# Nanobody variants against a Chloroflexota response regulator

The target is a response regulator from Chloroflexota: MPNILIAEDEPDLRDFLREELVEAGFTVTAVNNGADAVVAATENQIDLFLLDMLMPGLDGIQTIKVLRKIMPQTPIIGLTGYVGRGYMAEAANYNVTCLSKPIKIDDLVAEIKREL

The starting nanobody, numbered sequentially rather than by an antibody scheme: DVQLVESGGGLVQPGGSLRLSCAASGFTFRTLMEGWFRQAPGKEREFIGAISVRRGNTYYADSEQGRFTISRDNSKNTLYLQMNSLRPEDTAVYYCAKTDIVSKDYDDASVYEYWGQGTLVTVSS

Here is the predicted structure of the unmutated complex.
Amino acid sequence: MPNILIAEDEPDLRDFLREELVEAGFTVTAVNNGADAVVAATENQIDLFLLDMLMPGLDGIQTIKVLRKIMPQTPIIGLTGYVGRGYMAEAANYNVTCLSKPIKIDDLVAEIKREL
Amino acid sequence: DVQLVESGGGLVQPGGSLRLSCAASGFTFRTLMEGWFRQAPGKEREFIGAISVRRGNTYYADSEQGRFTISRDNSKNTLYLQMNSLRPEDTAVYYCAKTDIVSKDYDDASVYEYWGQGTLVTVSS
């Protein structure tokens, strides 16, 4: 089963995503910040990263920069809020596709499957 | 299909209390947040508050001053709004709503996919 890492600082959304991805047939490693995403990446087998682009501490772009150095071939999907403020363009420099919130959970699951 | 049915509305005197219920049924219960909104005549729909289904965390509009309490009964899949110290300006149609849309904007009506038909609350002496 593919192991998905979720980095999401909002706990209600993090729990929702975790349970929905488990129901979709994945295992899930869930963290609440970018630094813990990097640590978990060194301690676990991660097949895809799902990163909220707006996080305290290491934000999504900073986290992508580190992950691309330590896990250059692992797919990363970014989630960005309503405004989108150039995160999509900046993430594209690292070959990362960002999805805009709001997004239906079924569409998010489909994109994860597509990237794996 | 998800169906939401509000109940418990009616006429109440100022200073009174009322408990609204929202019963949910349907094929899929993939719910992130459940919310209460209201709409007074001639006004836009107003966010009251929301509760996360999995954790039970509650979020209230900044304008709410502690008179309303949101809760859930997981065994009955029912959302509640307890309203105390009611005032005439609380007169409105009250709506429950649910979403499985991935968003942090819990106070934005546009992120809620499922809506009840509304229940009227009238606060009058």

All structures and binding effects here are computed estimates that await experimental confirmation.

## E113->L

E113, in the binder's CDR3, forms a salt bridge with target K104, and leucine removes its charge. If E113->L is tested, it is expected to come out about level with the starting design. The leucine only grazes target K104, which suggests that the salt bridge contributes little, as is common for ion pairs that compete with water. The starting sequence remains the working design.

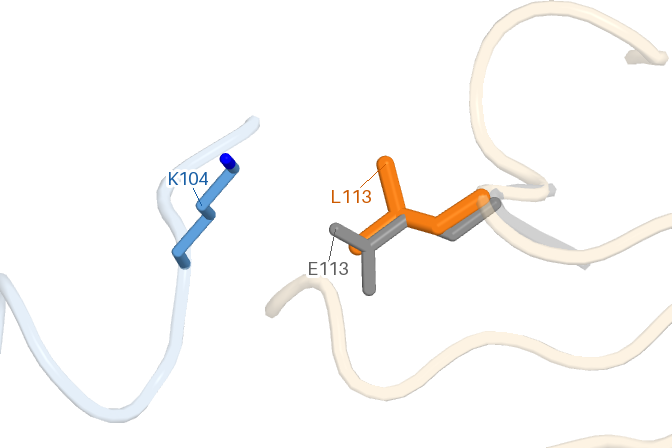
E113->L beside target K104, with the old side chain in gray, the new one in orange and the target in blue. Here and below, any dashes link polar atoms that lie close in one sampled model; the text follows the consensus of the predictions, so the two can differ.

## V102->W

Binder V102 sits against target L13, L17, K101, I103 and I105, and its backbone hydrogen-bonds to that of target I103. With tryptophan here, predicted binding worsens sharply. The variant has no reliable pose, but the likely trouble is size: valine fits a largely hydrophobic spot between helix and loop, where an indole could force the paired backbones apart. V102 stays.

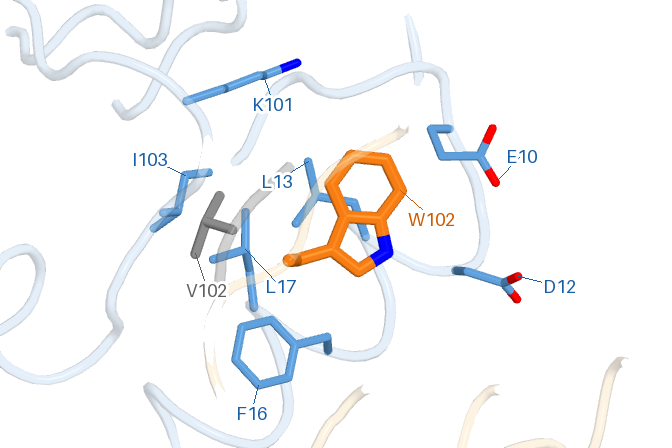
V102->W among target L13, F16, L17, K101 and I103.

## D100->W/I101->Y

Just before that valine, binder D100 rests on target I105, and binder I101 lies against target P102 and I103. Binding under this pair of aromatic replacements is predicted to be impaired. No dependable placement emerges. The rings may crowd the approach of CDR3 to the target loop, but their effects cannot be separated, and neither is kept.

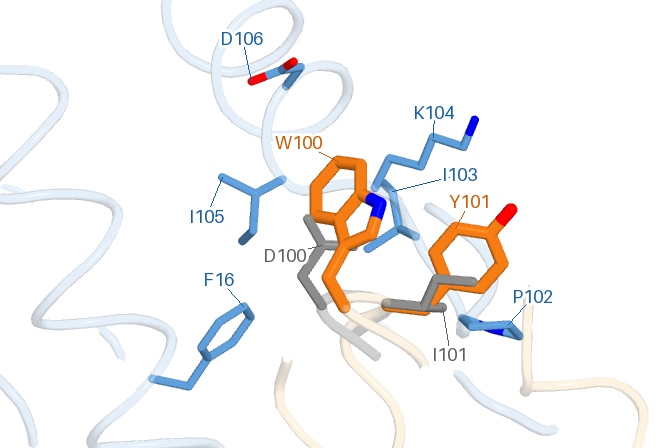
D100->W/I101->Y near target F16 and the stretch from P102 to D106.

## S52->R

S52 in the binder's CDR2 tucks against target D12 and hydrogen-bonds to it. Computed affinity following S52->R turns out much lower, and the binding mode becomes uncertain. Arginine complements aspartate in charge, but serine is already within hydrogen-bonding distance, so there is probably no room for so long a side chain. The working design keeps S52.

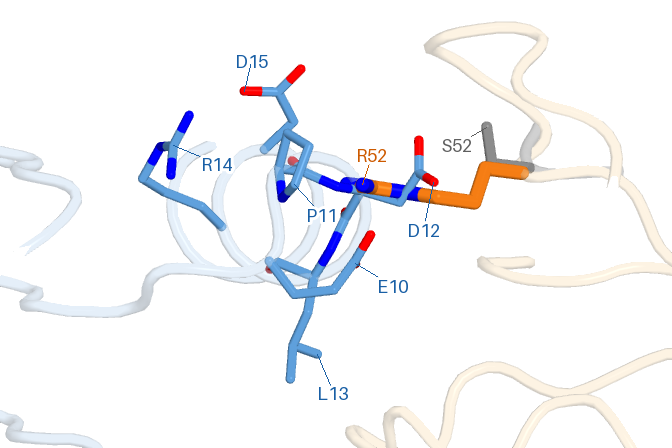
S52->R laid onto the earlier design's pose, with target residues E10 through D15.

## Y106->F

Binder Y106, in CDR3, makes no consistent contact with the target, and phenylalanine takes away only its hydroxyl. With Y106->F installed, the nanobody is expected to prove a roughly equivalent binder. The ring now lies against target E10, and binder R30 gains packing against target E20. These contacts apparently add little, and the replacement is not carried forward.

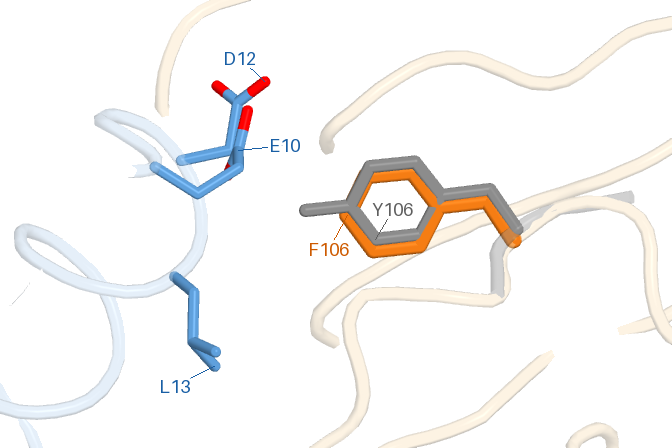
Y106->F with target E10, D12 and L13.

## L32->V/R55->A/Y59->F/I101->V

Each replacement here trims a binder side chain. L32 touches target L13 and F16, while R55 lies along target P11, D12 and D15 and pairs with the charge of D15. Y59 hydrogen-bonds to target E10 and D12, and I101 meets target P102 and I103. Together the replacements give a predicted binder far poorer than the working design.

The variant does not settle into a credible pose. Giving up hydrophobic packing, a salt bridge and a hydrogen-bonding hydroxyl at once is plausibly too much, though no single replacement can be blamed. All are dropped.

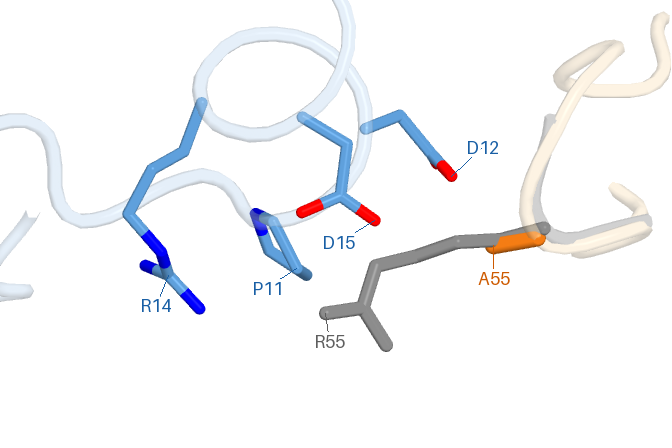
R55->A laid onto the earlier design's pose, with target P11, D12, R14 and D15.

## S52->H/I101->F/V102->M/K104->N

Binder K104 forms salt bridges with target E8, D9 and D52 and touches target E10 and L13. This variant neutralizes it and also changes binder S52, on target D12, and binder I101 and V102, along the loop around target I103. If tested, it is expected to fall far behind the working design.

Its contacts cannot be read with confidence. Asparagine has neither the reach nor the charge to serve the acidic cluster, and the larger residues at binder positions 52 and 102 may crowd their sites, but the individual costs are unknown. The working design is unchanged.

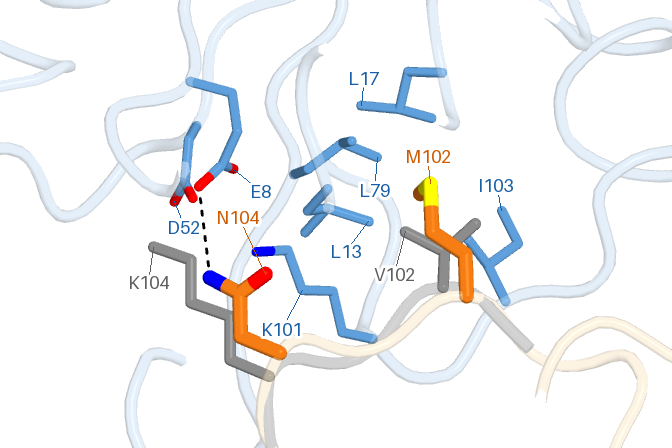
V102->M/K104->N with target E8, L13, L17, D52, L79, K101 and I103.

## M33->Y

M33, in the binder's CDR1, has no lasting contact with the target. When it becomes tyrosine, predicted binding improves. Y33 lies against target D12 and hydrogen-bonds to it, joining the CDR2 residues around that aspartate. A rigid ring carrying a donor at its tip seems well suited to reaching the carboxylate.

That apparently outweighs the loss of the hydrogen bond from binder Y59 to target E10, and of packing by binder R54 on target F16 and binder V102 on target K101. M33->Y enters the working design.

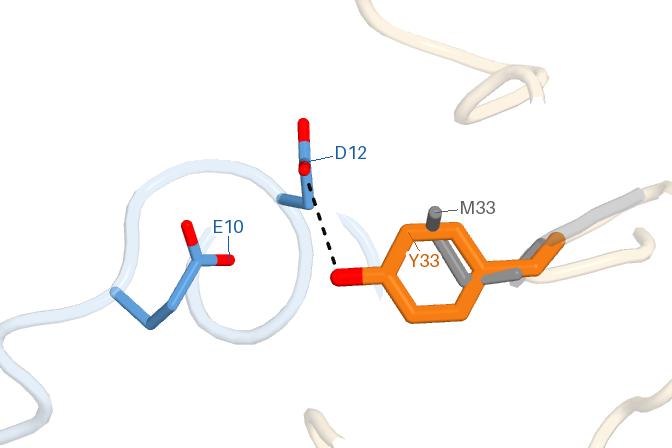
M33->Y with target E10 and D12.

## I101->R

In the working design, binder I101 now touches only target P102. Binding to the target under I101->R is predicted to be improved. The arginine extends along target P102, I103 and K104, so the benefit may come from its long aliphatic stem, since it forms no salt bridge with the target itself.

Other shifts could also matter. Binder D100 gains a salt bridge to target K104, and binder R54 gains contact with target F16 and E20 while giving up packing on D15. Binder R30 lets go of target E19. I101->R is carried forward.

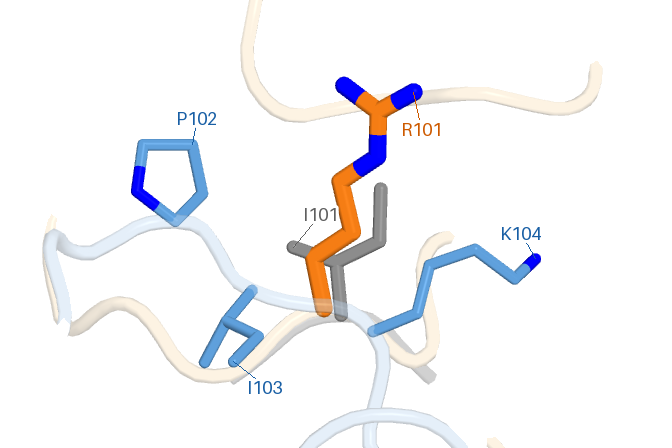
I101->R with target P102, I103 and K104.

## Y33->E

Binder Y33 supplies packing and a hydrogen bond to target D12, and this variant puts an acid in its place. Modelled affinity following Y33->E turns out far lower, with no well-defined pose. Glutamate gives up the ring and the donor, and it probably meets repulsion from target D12 and nearby E10. Y33 stays.

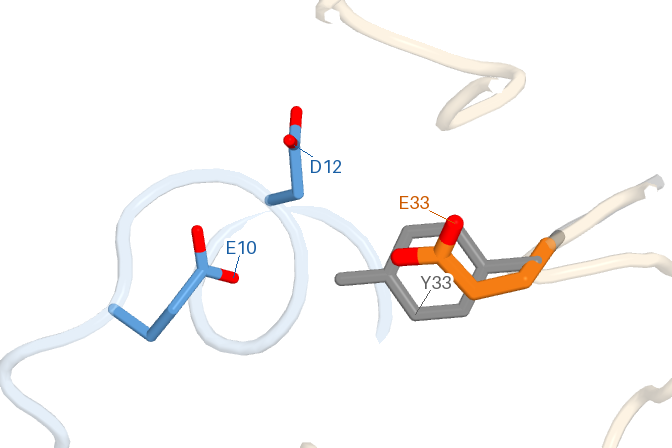
Y33->E with target E10 and D12.

## Y33->H

Histidine offers a smaller polar ring where binder Y33 meets target D12. With Y33->H installed, the nanobody is predicted to be an inferior binder, though the penalty is milder than with glutamate. H33 scarcely reaches D12. An aromatic donor alone thus seems insufficient, and the length of tyrosine probably matters. The working design retains it.

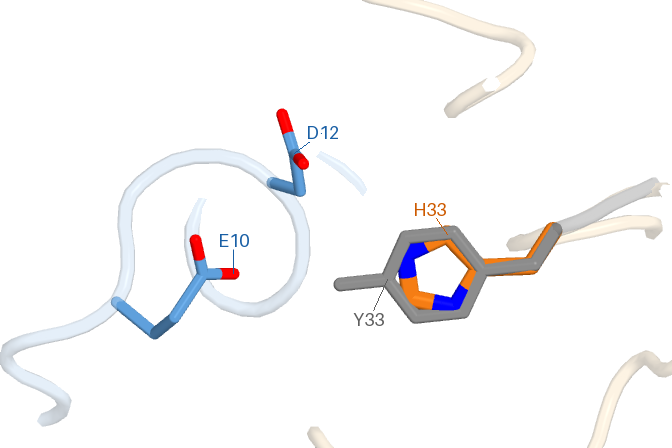
Y33->H with target E10 and D12.

## R30->S/A109->P

Binder R30, in CDR1, leans on target E20 and forms a salt bridge with it, while binder A109, in CDR3, has no steady partner on the target. R30->S/A109->P gives what is predicted to be a better binder than the working design.

S30 keeps hold of target E20 through a hydrogen bond, and P109 still makes no regular contact. Binder N57 loses its hydrogen bond to target D12, and binder V102 its packing on target K101. The contacts do not explain the gain. Proline might stiffen CDR3, but its effect is not isolated. Both replacements are carried forward.

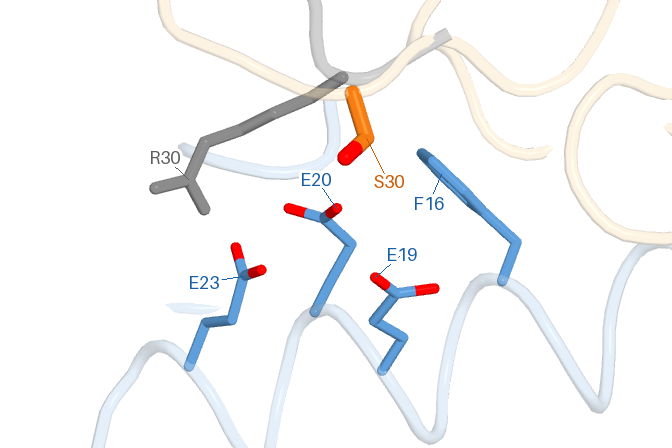
R30->S with target F16, E19, E20 and E23.

## S103->T

Binder S103 rests on target P102, and threonine adds a methyl group. If S103->T is tested, it is expected to finish about even with the working design. T103 touches the same proline. Binder V102 gains packing on target K101 and I105, and binder N57 recovers its bond to target D12. In exchange, binder D100 loses a backbone hydrogen bond to target I105, and binder E113 its packing on target K104. The methyl appears to be tolerated, but the working design keeps serine.

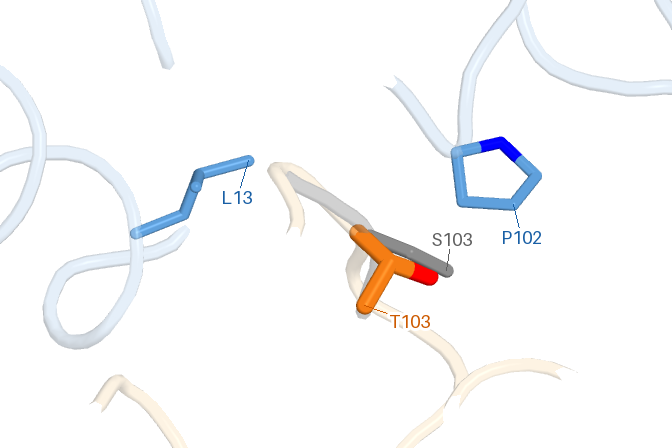
S103->T with target L13 and P102.

## R55->V

Binder R55 stretches over target P11, D12 and D15 at the start of a helix, with a salt bridge to D15. On changing it to valine, computed binding worsens. V55 retains only packing against D15, and new contacts from binder N57, Y59 and V102 do not compensate. Both length and positive charge probably help on this acidic surface, so R55 stays.

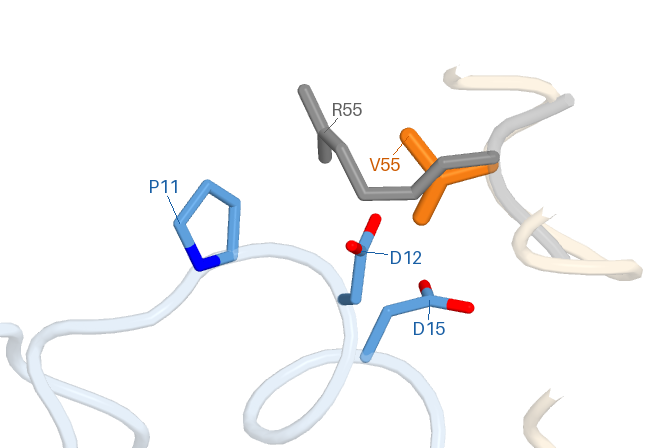
R55->V with target P11, D12 and D15.

## S30->R/T31->L/R101->L/S103->T

In CDR1, binder S30 hydrogen-bonds to target E20 and binder T31 just brushes target F16. In CDR3, binder R101 runs along target P102, I103 and K104, and binder S103 touches P102. Binding under the combined replacements is predicted to be improved.

The restored R30 lies against target F16, E19 and E20 and forms salt bridges with E19, E20 and E23, while L31 still only skims F16. L101 keeps contact with target P102 and K104, consistent with aliphatic packing being what that position needs, and T103 stays on P102. Binder Y33 moves its hydrogen bond from target D12 to E10, binder N57 bonds to D12 again, and binder D100 loses its links to target K104 and I105.

The wider engagement of the acidic helix by R30 is an attractive explanation, but no replacement can take the credit alone, and S103->T by itself is about neutral. The whole set enters the working design.

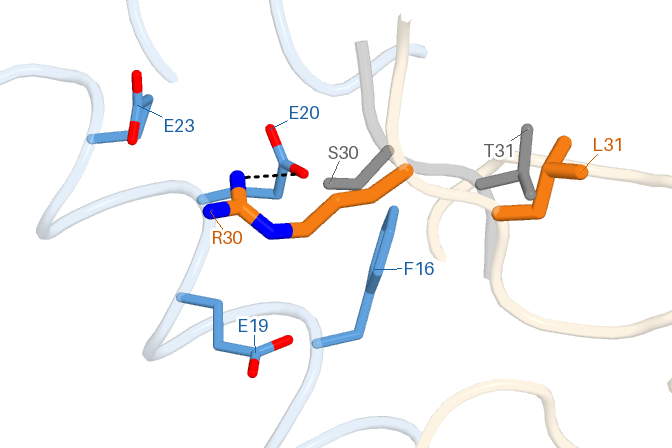
S30->R/T31->L with target F16, E19, E20 and E23.

## Y59->R

Binder Y59 hydrogen-bonds to target D12, and arginine offers a charged donor instead. Predicted affinity following Y59->R is essentially unchanged. R59 forms salt bridges with target E10 and D12, but the cost of desolvating and ordering a flexible, charged side chain may cancel their value. Y59 remains.

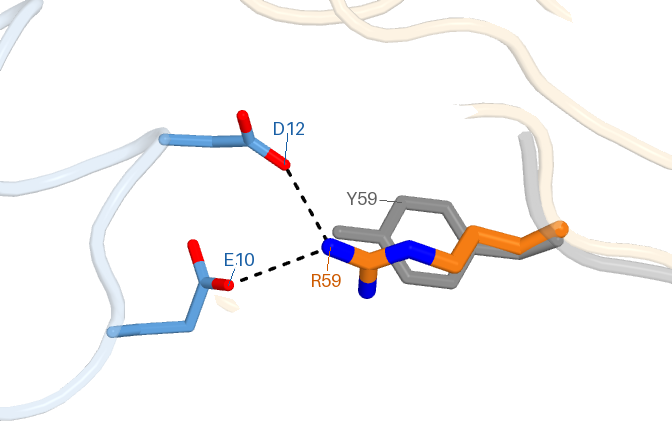
Y59->R with target E10 and D12.

## T103->L

Binder T103 sits against target P102, and leucine is larger and lacks its hydroxyl. With T103->L installed, the nanobody is expected to prove a far inferior binder. L103 still touches P102, although binder V111 loses its contact with that proline. Meanwhile binder D100 gains a salt bridge to target K104, and binder K104 gains packing on target L13.

These modest shifts hardly account for so large a drop. Since serine and threonine both serve, the CDR3 conformation may depend on a small or hydroxyl-bearing residue here. T103 is kept.

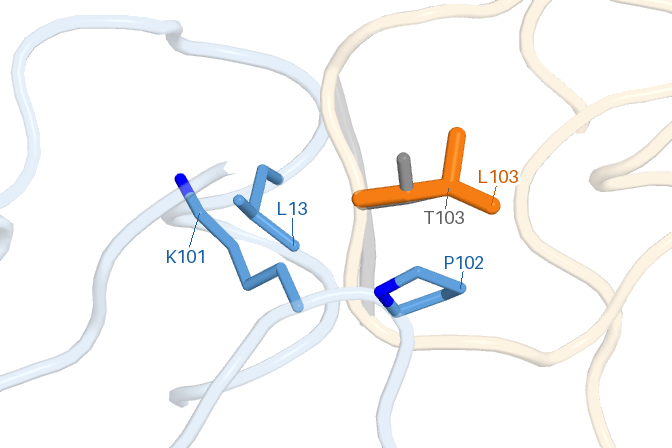
T103->L with target L13, K101 and P102.

## T31->L/M33->Y/I101->L/S103->T/A109->P

These are the net replacements in the best design of the series, with position 30 back at its original arginine. It is predicted to bind far better than the start, and its interface is modelled with confidence.

Its sequence: DVQLVESGGGLVQPGGSLRLSCAASGFTFRLLYEGWFRQAPGKEREFIGAISVRRGNTYYADSEQGRFTISRDNSKNTLYLQMNSLRPEDTAVYYCAKTDLVTKDYDDPSVYEYWGQGTLVTVSS

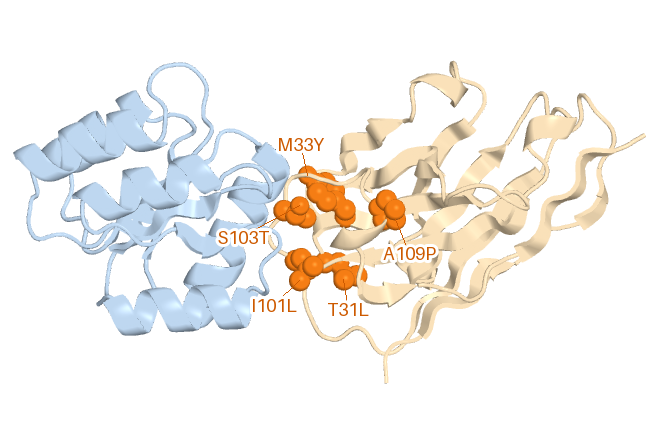
The whole final complex, with the target in pale blue, the binder in pale orange and side chains that differ from the start as orange spheres.

## What this target wants from a binder

The predictions favor a compact hydrophobic center. Binder V102 fits against target L13, L17 and I105 while pairing its backbone with target I103, and binder L32 covers target L13 and F16. Along the loop at target P102, binder position 101 does well with arginine or, in combination with other replacements, leucine. Position 103 is best left as serine or threonine.

Around that center, they favor donors and positive charges that reach the target's acids without crowding them. Target E10 and D12 are suited by tyrosine at binder position 33 and serine at 52, with either tyrosine or arginine at 59. Arginine at 55 serves target D15. The best design also sets binder R30 against target E19, E20 and E23, and binder K104 against target E8, D9 and D52, though neither residue is varied alone.

The predictions disfavor bulky replacements at binder positions 52, 102 and 103, paired aromatics at 100 and 101, an acid or a shorter ring at 33, and trimming several contact residues at once. A salt bridge is not automatically valuable, since removing one at binder position 113 or introducing them at 59 leaves predicted binding about the same.